The target is the vacuolar protein sorting protein of Entamoeba histolytica.

Target sequence: MNDTPHQFIPIIKIISQSQKYQDDDIVKLCENYGKVGRIKALPQQENHYYISFETVEYAHAAFYGLKENKDLIVCRP

Starting nanobody, numbered sequentially along the chain: QVQLVESGGGSVQAGGSLRLSCAASGNTFSLNAMGWFRQAPGKEREGVAALLTKIGTTYYADSVKGRFTVSLDNAKNTVYLQMNSLKPEDTALYYCAAMDIGFNSLELLQIFAQYWGQGTQVTVSA

A model of the two together, with the target as the first chain:
């Protein structure tokens, strides 16, 4: 497969479709894929988060791993 | 730690030009992003222009495209903002920001920036 790692940045976007997730819950889900740097909730967009990881490879793993979670929409920013 | 110091602000008439400078000092090798934001009285801070320090890719707000140019002098660890064809709506306090990770939009740089300067005032009179 010749796919390059997407976008070359260590950041993903997550939209939580469940009100049961708080910031800490999103971090914990992301930590399964590698060390998380920062989480930022977006102003004026409830349940929208940007999460940075220590490396692009961790963000890549989280992007594909978390897409399997039906409570989340996972995007590249 | 990185420190950012802006300079070059001032007052000009509409149609004029200014060049802002942001000198970075400290552990500047760790930086991957630098850029400019501005805040006018009563408004939210907004992204103006930024670049990826290692590869040179640039990003601009639509309102400044064609008028402003962001650039980096690696030897001086200084990012510049050349502002041409200035308008009164460009009046704002201009801030330099930087961080150790890459980005692909001014929104992401604003959200994740680790270092901010004190700001330099730009005033454009009609």
């Amino acid at each position: 497969m010749n796919d390059t790692p997407h976008q070359f940045i260590p950041i993903i976007k997550i939209i939580s479709q469940s009100q049961k997730y708080q910031d800490d819950d999103i971090v914990k889900l992301c930590e399964n894929y590698g060390k998380v740097g920062r989480i930022k909730a977006l102003p004026q967009q409830e349940n929208h988060y940007y999460i940075s990881f220590e490396t692009v490879e961790y963000a890549h793993a989280a992007f594909y791993g978390l897409k399997e979670n039906k409570d989340l929409i996972v995007c590249r920013p | 730690q990185v420190q950012l110091v802006e300079s070059g602000g001032g007052s000009v008439q509409a149609g004029g030009s200014l060049r802002l400078s942001c000198a970075a000092s400290g552990n500047t090798f760790s930086l991957n992003a630098m850029g400019w934001f501005r805040q006018a009285p009563g408004k939210e801070r907004e992204g103006v222009a930024a670049l990826l320090t290692k590869i040179g890719t640039t990003y601009y707000a639509d309102s400044v495209k064609g008028r402003f140019t962001v650039s980096l002098d690696n030897a001086k660890n200084t990012v510049y903002l050349q502002m041409n064809s200035l308008k009164p709506e460009d009046t704002a306090l201009y801030y330099c920001a930087a961080m150790d990770i890459g980005f692909n939009s001014l929104e992401l740089l604003q959200i994740f920036a680790q270092y901010w300067g004190q700001g330099t005032q730009v005033t454009v009179s009609a």

All structures and binding effects described here are computed rather than measured.

The first design, I101D+F112Y, alters the binder's CDR3 loop, where Ile101 rests on target Pro10 and Ile11, and Phe112 on target Ile11, Arg38, Lys40, Tyr50 and Ser52. For this variant, the predicted strength of binding shrinks sharply. No reliable pose emerges. Placing a charge against nonpolar side chains may be costly, but the two mutations are not separated here.

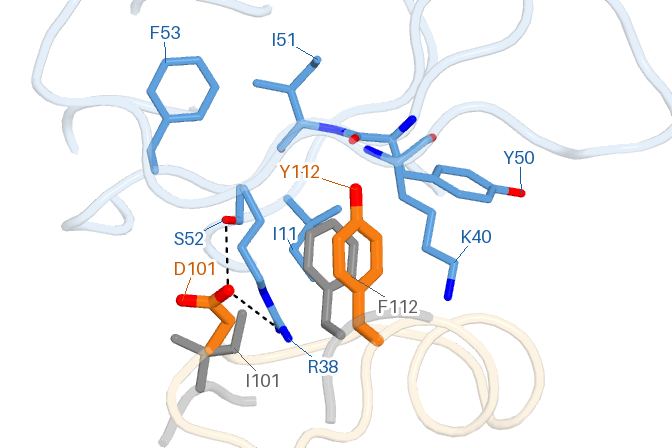
I101D+F112Y near target Ile11, Arg38 and Tyr50, with old side chains gray, new ones orange and target residues blue. Dashes in these pictures mark polar contacts in a single prediction; only those that persist from model to model count as bonds in the text.

F112V changes only the aromatic residue, which lies across the target's strands. In this variant, the binder's modelled hold on the target is far weaker. The binder cannot be placed with confidence, and valine is probably too short to cover the same surface.

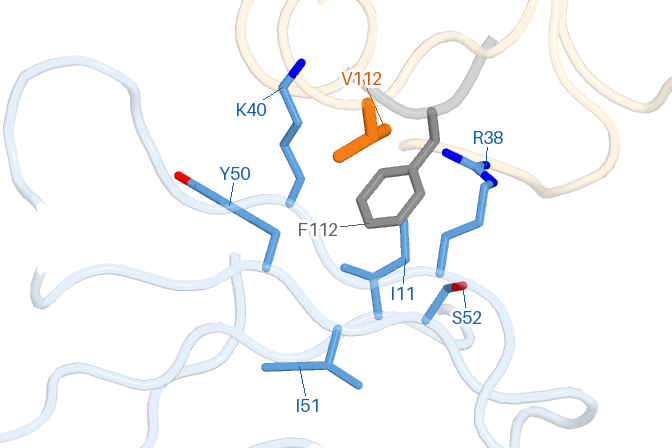
F112V with target Ile11, Arg38, Lys40 and Tyr50.

G102A adds a methyl group in CDR3, where glycine grazes target Ile9, Pro10 and Ile11. This variant gains predicted affinity and replaces the starting design as the incumbent. The contacts remain just as faint, so the benefit may come from restricting a flexible loop.

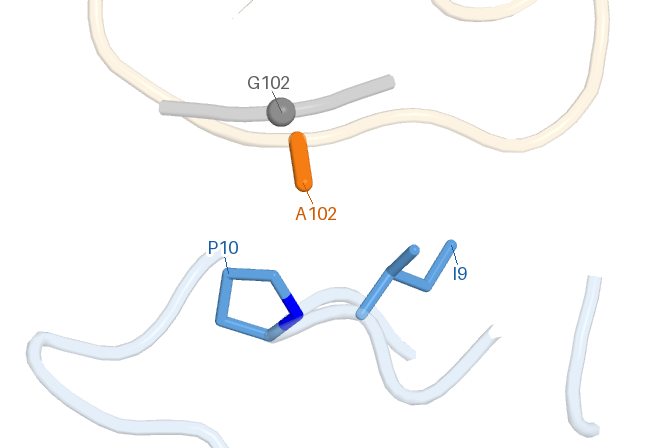
G102A beside target Ile9 and Pro10.

L108F enlarges a CDR3 leucine seated against target Ile11, Tyr50 and Pro77. For this variant, the computed strength of binding falls steeply. Its pose is uncertain, and a rigid ring may not fit the space that the branched leucine occupies.

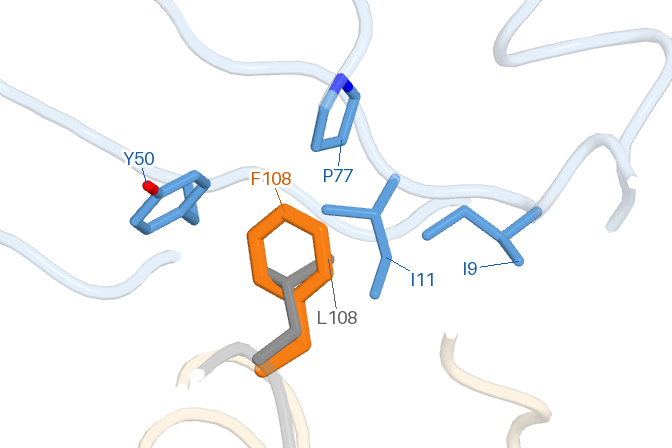
L108F with target Ile11, Tyr50 and Pro77.

N32Y+D100N+A102N changes binder Asn32 in CDR1, which has no lasting target contact, Asp100 in CDR3, which forms a salt bridge with target Arg38, and the lightly engaged Ala102. In this variant, the predicted hold is much weaker. No dependable complex results. Neutralizing the salt bridge is a plausible cause, though the other mutations may contribute.

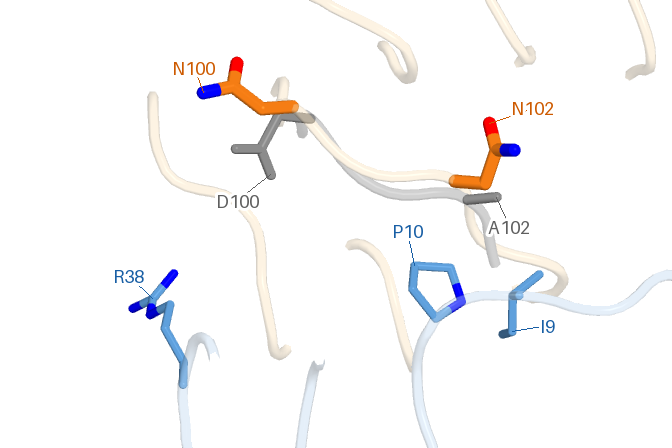
D100N and A102N near target Ile9, Pro10 and Arg38.

N104S shortens a CDR3 asparagine that lies against target Ile9 and hydrogen-bonds to the backbone of target Pro77. This variant loses predicted affinity. Serine keeps the hydrogen bond but gives up the packing, which suggests that asparagine's extra bulk is useful.

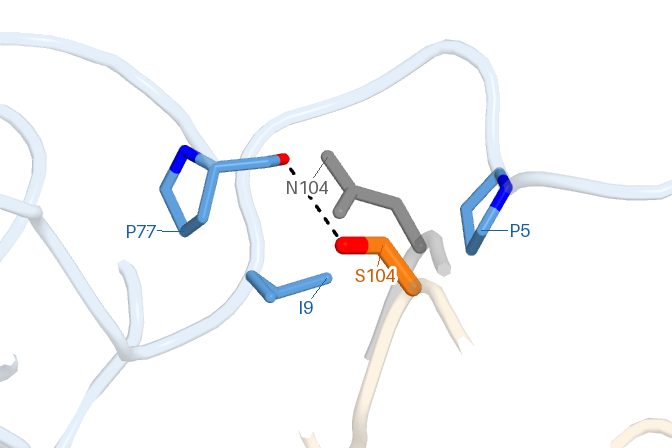
N104S with target Pro5, Ile9 and Pro77.

D100Y+A102E+L108V replaces the binder's partner for target Arg38, its alanine near target Pro10 and its leucine against target Tyr50. For this variant, the expected strength of binding shrinks greatly. With no trustworthy pose, the lost charge pair and reduced nonpolar bulk are only possible explanations.

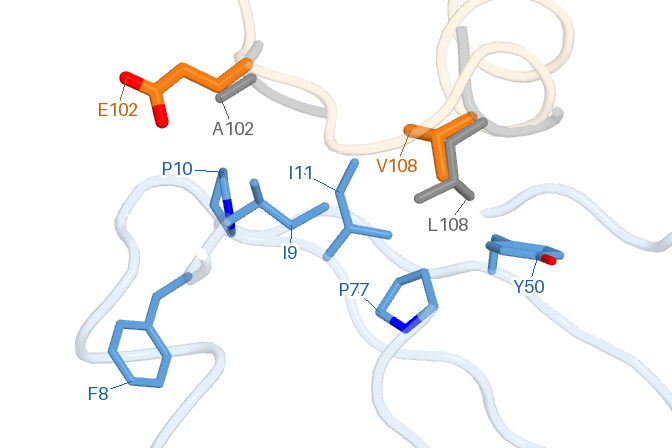
A102E and L108V near target Pro10, Ile11 and Tyr50.

F112Q puts an amide in place of the ring that covers the target's strands, at a position whose backbone also hydrogen-bonds to target Arg38. In this variant, the modelled hold is far weaker. The binding geometry is unresolved, and glutamine, like valine, presumably lacks the broad, flat face this patch favors.

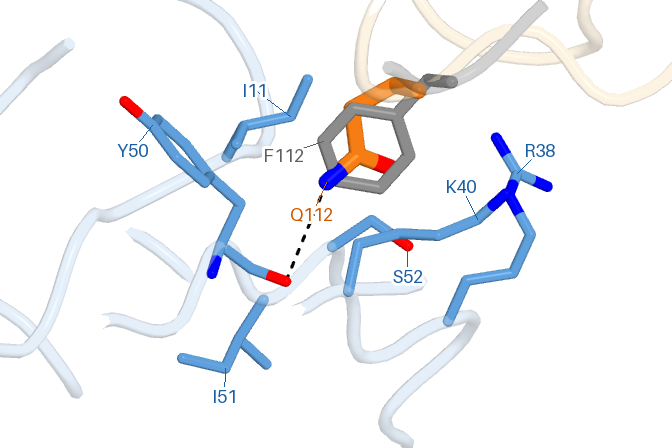
F112Q with target Ile11, Arg38, Lys40 and Tyr50.

F29S+L52N+A102D alters binder Phe29 in CDR1 and Leu52 in CDR2, neither in steady contact, together with Ala102, which skims target residues 9 to 11. This variant gains a great deal of predicted affinity and becomes the incumbent. Binder Asp102 hydrogen-bonds to target His6 and packs against both it and target Pro10. Other binder residues gather at the same histidine: Asn52 brushes it, Ile55 leans on it and Asn104 bonds to its backbone. Binder Ser29 makes no steady contact. A short carboxylate suits a histidine partner, and engaging this target loop probably explains the gain, although no single mutation can be credited.

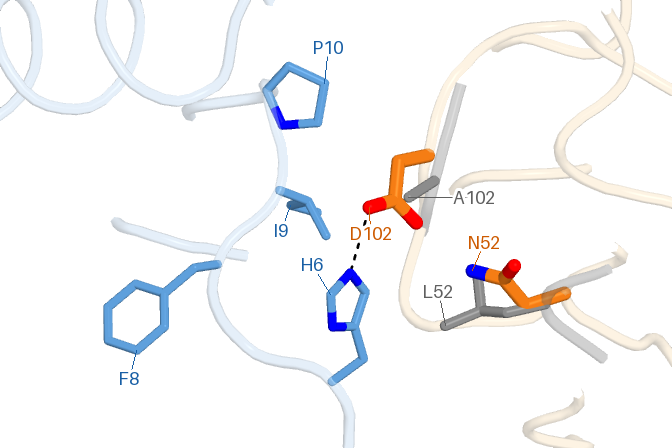
L52N and A102D near target His6, Ile9 and Pro10.

F112Y, now on its own, adds a hydroxyl to the ring lying on target Ile11, Arg38, Lys40, Tyr50 and Ser52. For this variant, the predicted strength of binding drops sharply. Tyrosine keeps the packing and adds hydrogen bonds to the target backbone at Arg38, Tyr50 and Ser52, while binder Asn104 loses its bond to target His6. These contacts hardly explain so large a loss, but burying the hydroxyl may cost more than its bonds return.

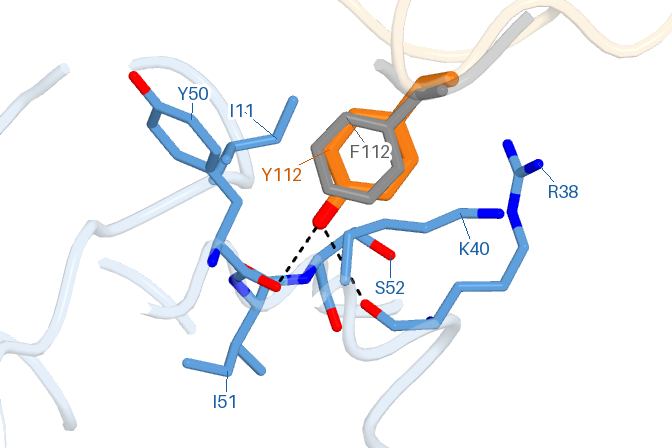
F112Y with target Arg38, Tyr50 and Ser52.

A33G+E107M changes binder Ala33 in CDR1, which has no persistent contact, and Glu107 in CDR3, which only just reaches target Tyr50. In this variant, the computed hold is stronger, and both mutations join the incumbent. Binder Met107 now packs against that tyrosine, while Gly33 stays out of the interface. A flexible, nonpolar side chain likely suits the aromatic ring better than a carboxylate does, though an indirect effect of A33G cannot be excluded.

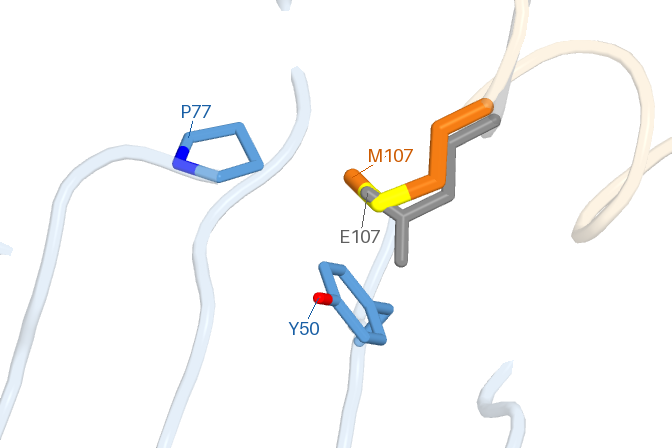
E107M beside target Tyr50 and Pro77.

L108S substitutes a small polar residue for the leucine touching target Ile11, Tyr50 and Pro77. This variant loses much of its predicted affinity. It has no convincing pose, and serine probably leaves this nonpolar site unfilled.

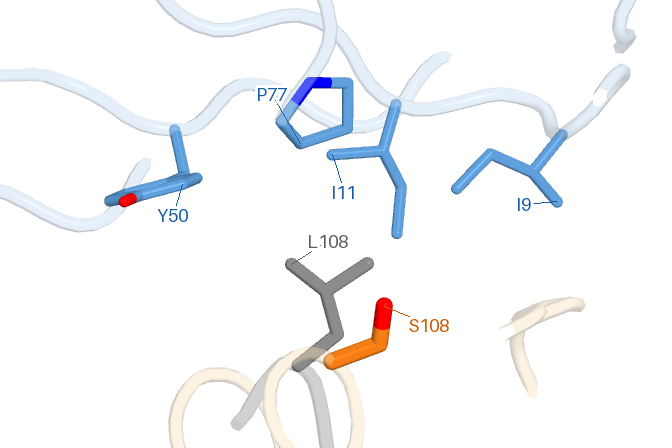
L108S laid onto the earlier design's pose, with target Ile11, Tyr50 and Pro77.

N52K+L108D introduces charges at binder Asn52, in marginal contact with target His6, and at the same leucine. For this variant, the modelled strength of binding shrinks greatly. Binder Asp108 retains only target Ile11. Binder Lys52 and Asn104 bond to target Gln7, and binder Asp102 meets target Ile9, but both Asp102 and Ile55 release target His6. A charge in a nonpolar site and the rearranged loop contacts may each contribute.

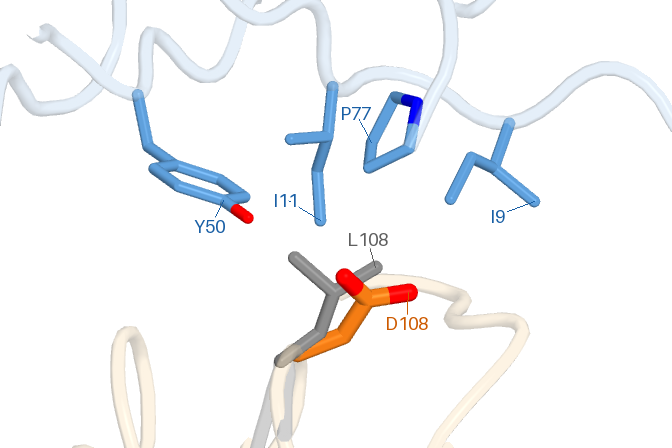
L108D with target Ile11, Tyr50 and Pro77.

D102E lengthens the aspartate that bonds to target His6 and rests on target Pro10. In this variant, the predicted hold is much weaker. Glutamate packs against target Ile9 and Pro10 but misses the histidine, which also loses its contacts with binder Ile55 and Asn104. Since the charge is unchanged, side-chain length appears to be decisive.

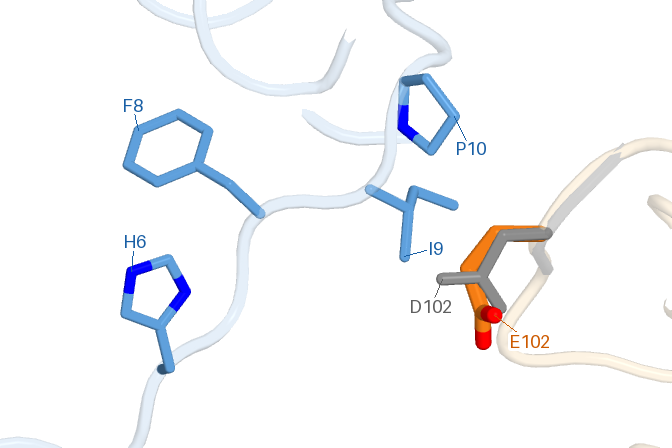
D102E near target His6, Ile9 and Pro10.

F112Y recurs, this time with binder Met107 present and the original ring also touching target Ile51. The variant suffers a large loss of predicted affinity. Tyrosine bonds to the target backbone at Arg38, Tyr50, Ile51 and Ser52, but no longer packs on Ile51. Nothing is lost elsewhere, which strengthens the inference that the hydroxyl itself is poorly accommodated.

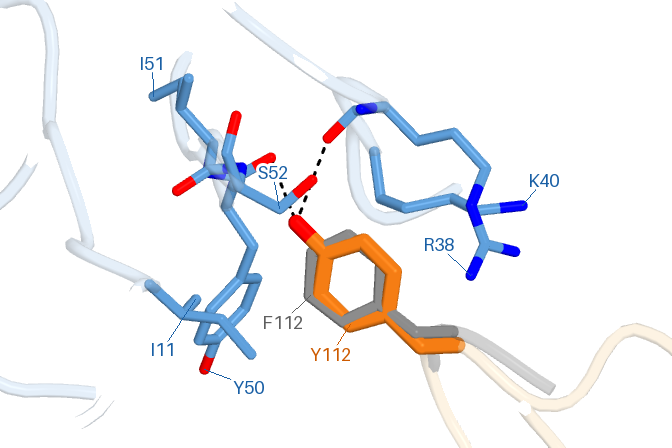
F112Y with target Arg38, Tyr50, Ile51 and Ser52.

L108V, taken alone, shortens the side chain that meets target Ile11, Tyr50 and Pro77. For this variant, the expected strength of binding falls steeply. Valine touches target Ile9 and Pro77 but leaves Ile11 and Tyr50, suggesting that nonpolar character is insufficient without leucine's reach.

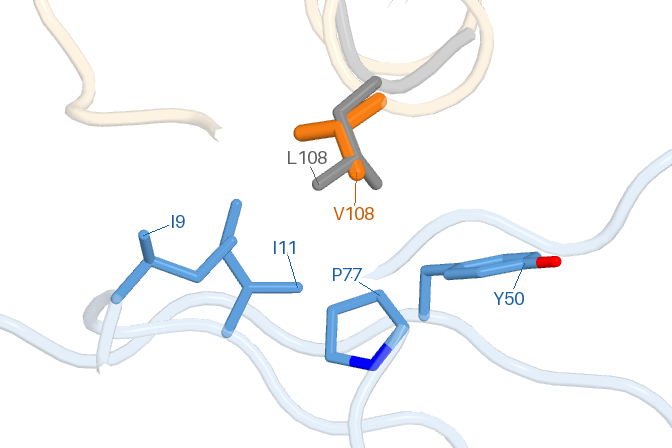
L108V with target Ile9, Ile11, Tyr50 and Pro77.

F103W enlarges a CDR3 ring in glancing contact with target His6 and Ile9. In this variant, the computed hold is weaker. The tryptophan's backbone bonds to target His6, but its larger ring gains no packing. The contacts do not account for the decline.

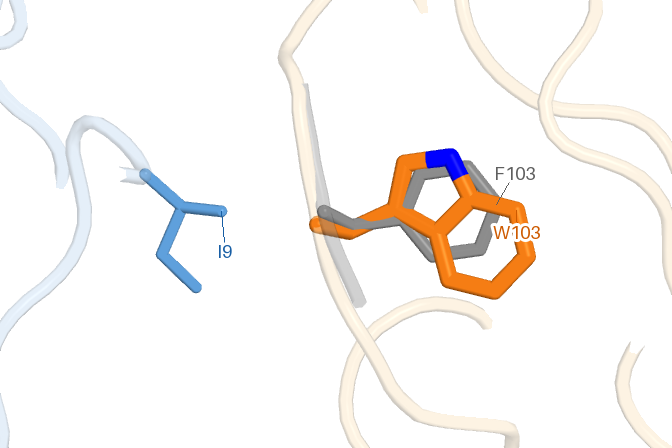
F103W beside target Ile9.

D100P+L108Y+I111F changes three CDR3 residues: the aspartate paired with target Arg38, the leucine on target Ile11, Tyr50 and Pro77, and an isoleucine on target Lys40, Leu42 and Tyr50. This variant loses predicted affinity heavily. No credible pose is found. Removing the salt bridge, constraining the backbone with proline and crowding two rings around target Tyr50 could all play a part.

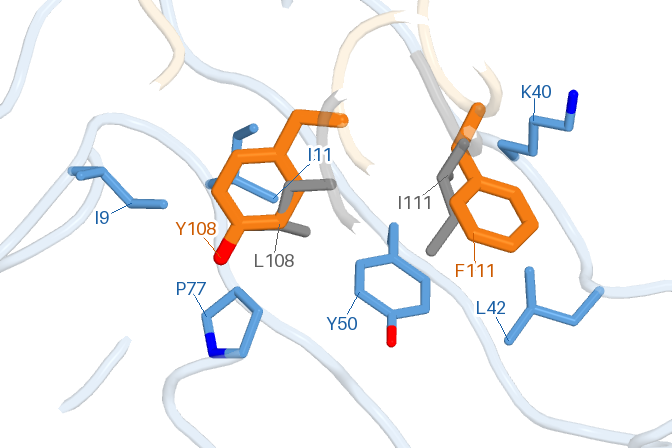
L108Y and I111F near target Ile11, Lys40, Leu42 and Tyr50.

The best design overall is thus F29S+A33G+L52N+G102D+E107M, which has a confidently modelled interface and is predicted to bind far better than the starting nanobody.

Final sequence: QVQLVESGGGSVQAGGSLRLSCAASGNTSSLNGMGWFRQAPGKEREGVAALNTKIGTTYYADSVKGRFTVSLDNAKNTVYLQMNSLKPEDTALYYCAAMDIDFNSLMLLQIFAQYWGQGTQVTVSA

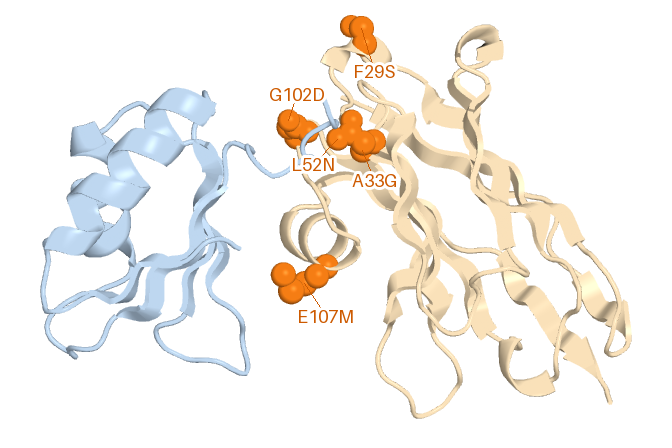
The final complex, with the target pale blue, the binder pale orange and side chains that differ from the start as orange spheres.

Against this target, the predictions favor a CDR3 that covers the strands around target Ile11 and Tyr50 with closely fitted nonpolar side chains. Binder Phe112 and Leu108 outperform every replacement tried, and Ile101, Met107 and Ile111 extend their packing. Polar contacts complete the interface. Binder Asp100 and Gln114 engage target Arg38, though neither is tested in isolation, while binder Asp102 and Asn104, joined by Ile55 from CDR2, hold target His6. The predictions disfavor a smaller, polar or aromatic residue at binder position 108, removal or hydroxylation of the ring at 112, a longer acid at 102, serine at 104 and tryptophan at 103. On the strands in particular, they reward a close nonpolar fit over additional hydrogen bonds.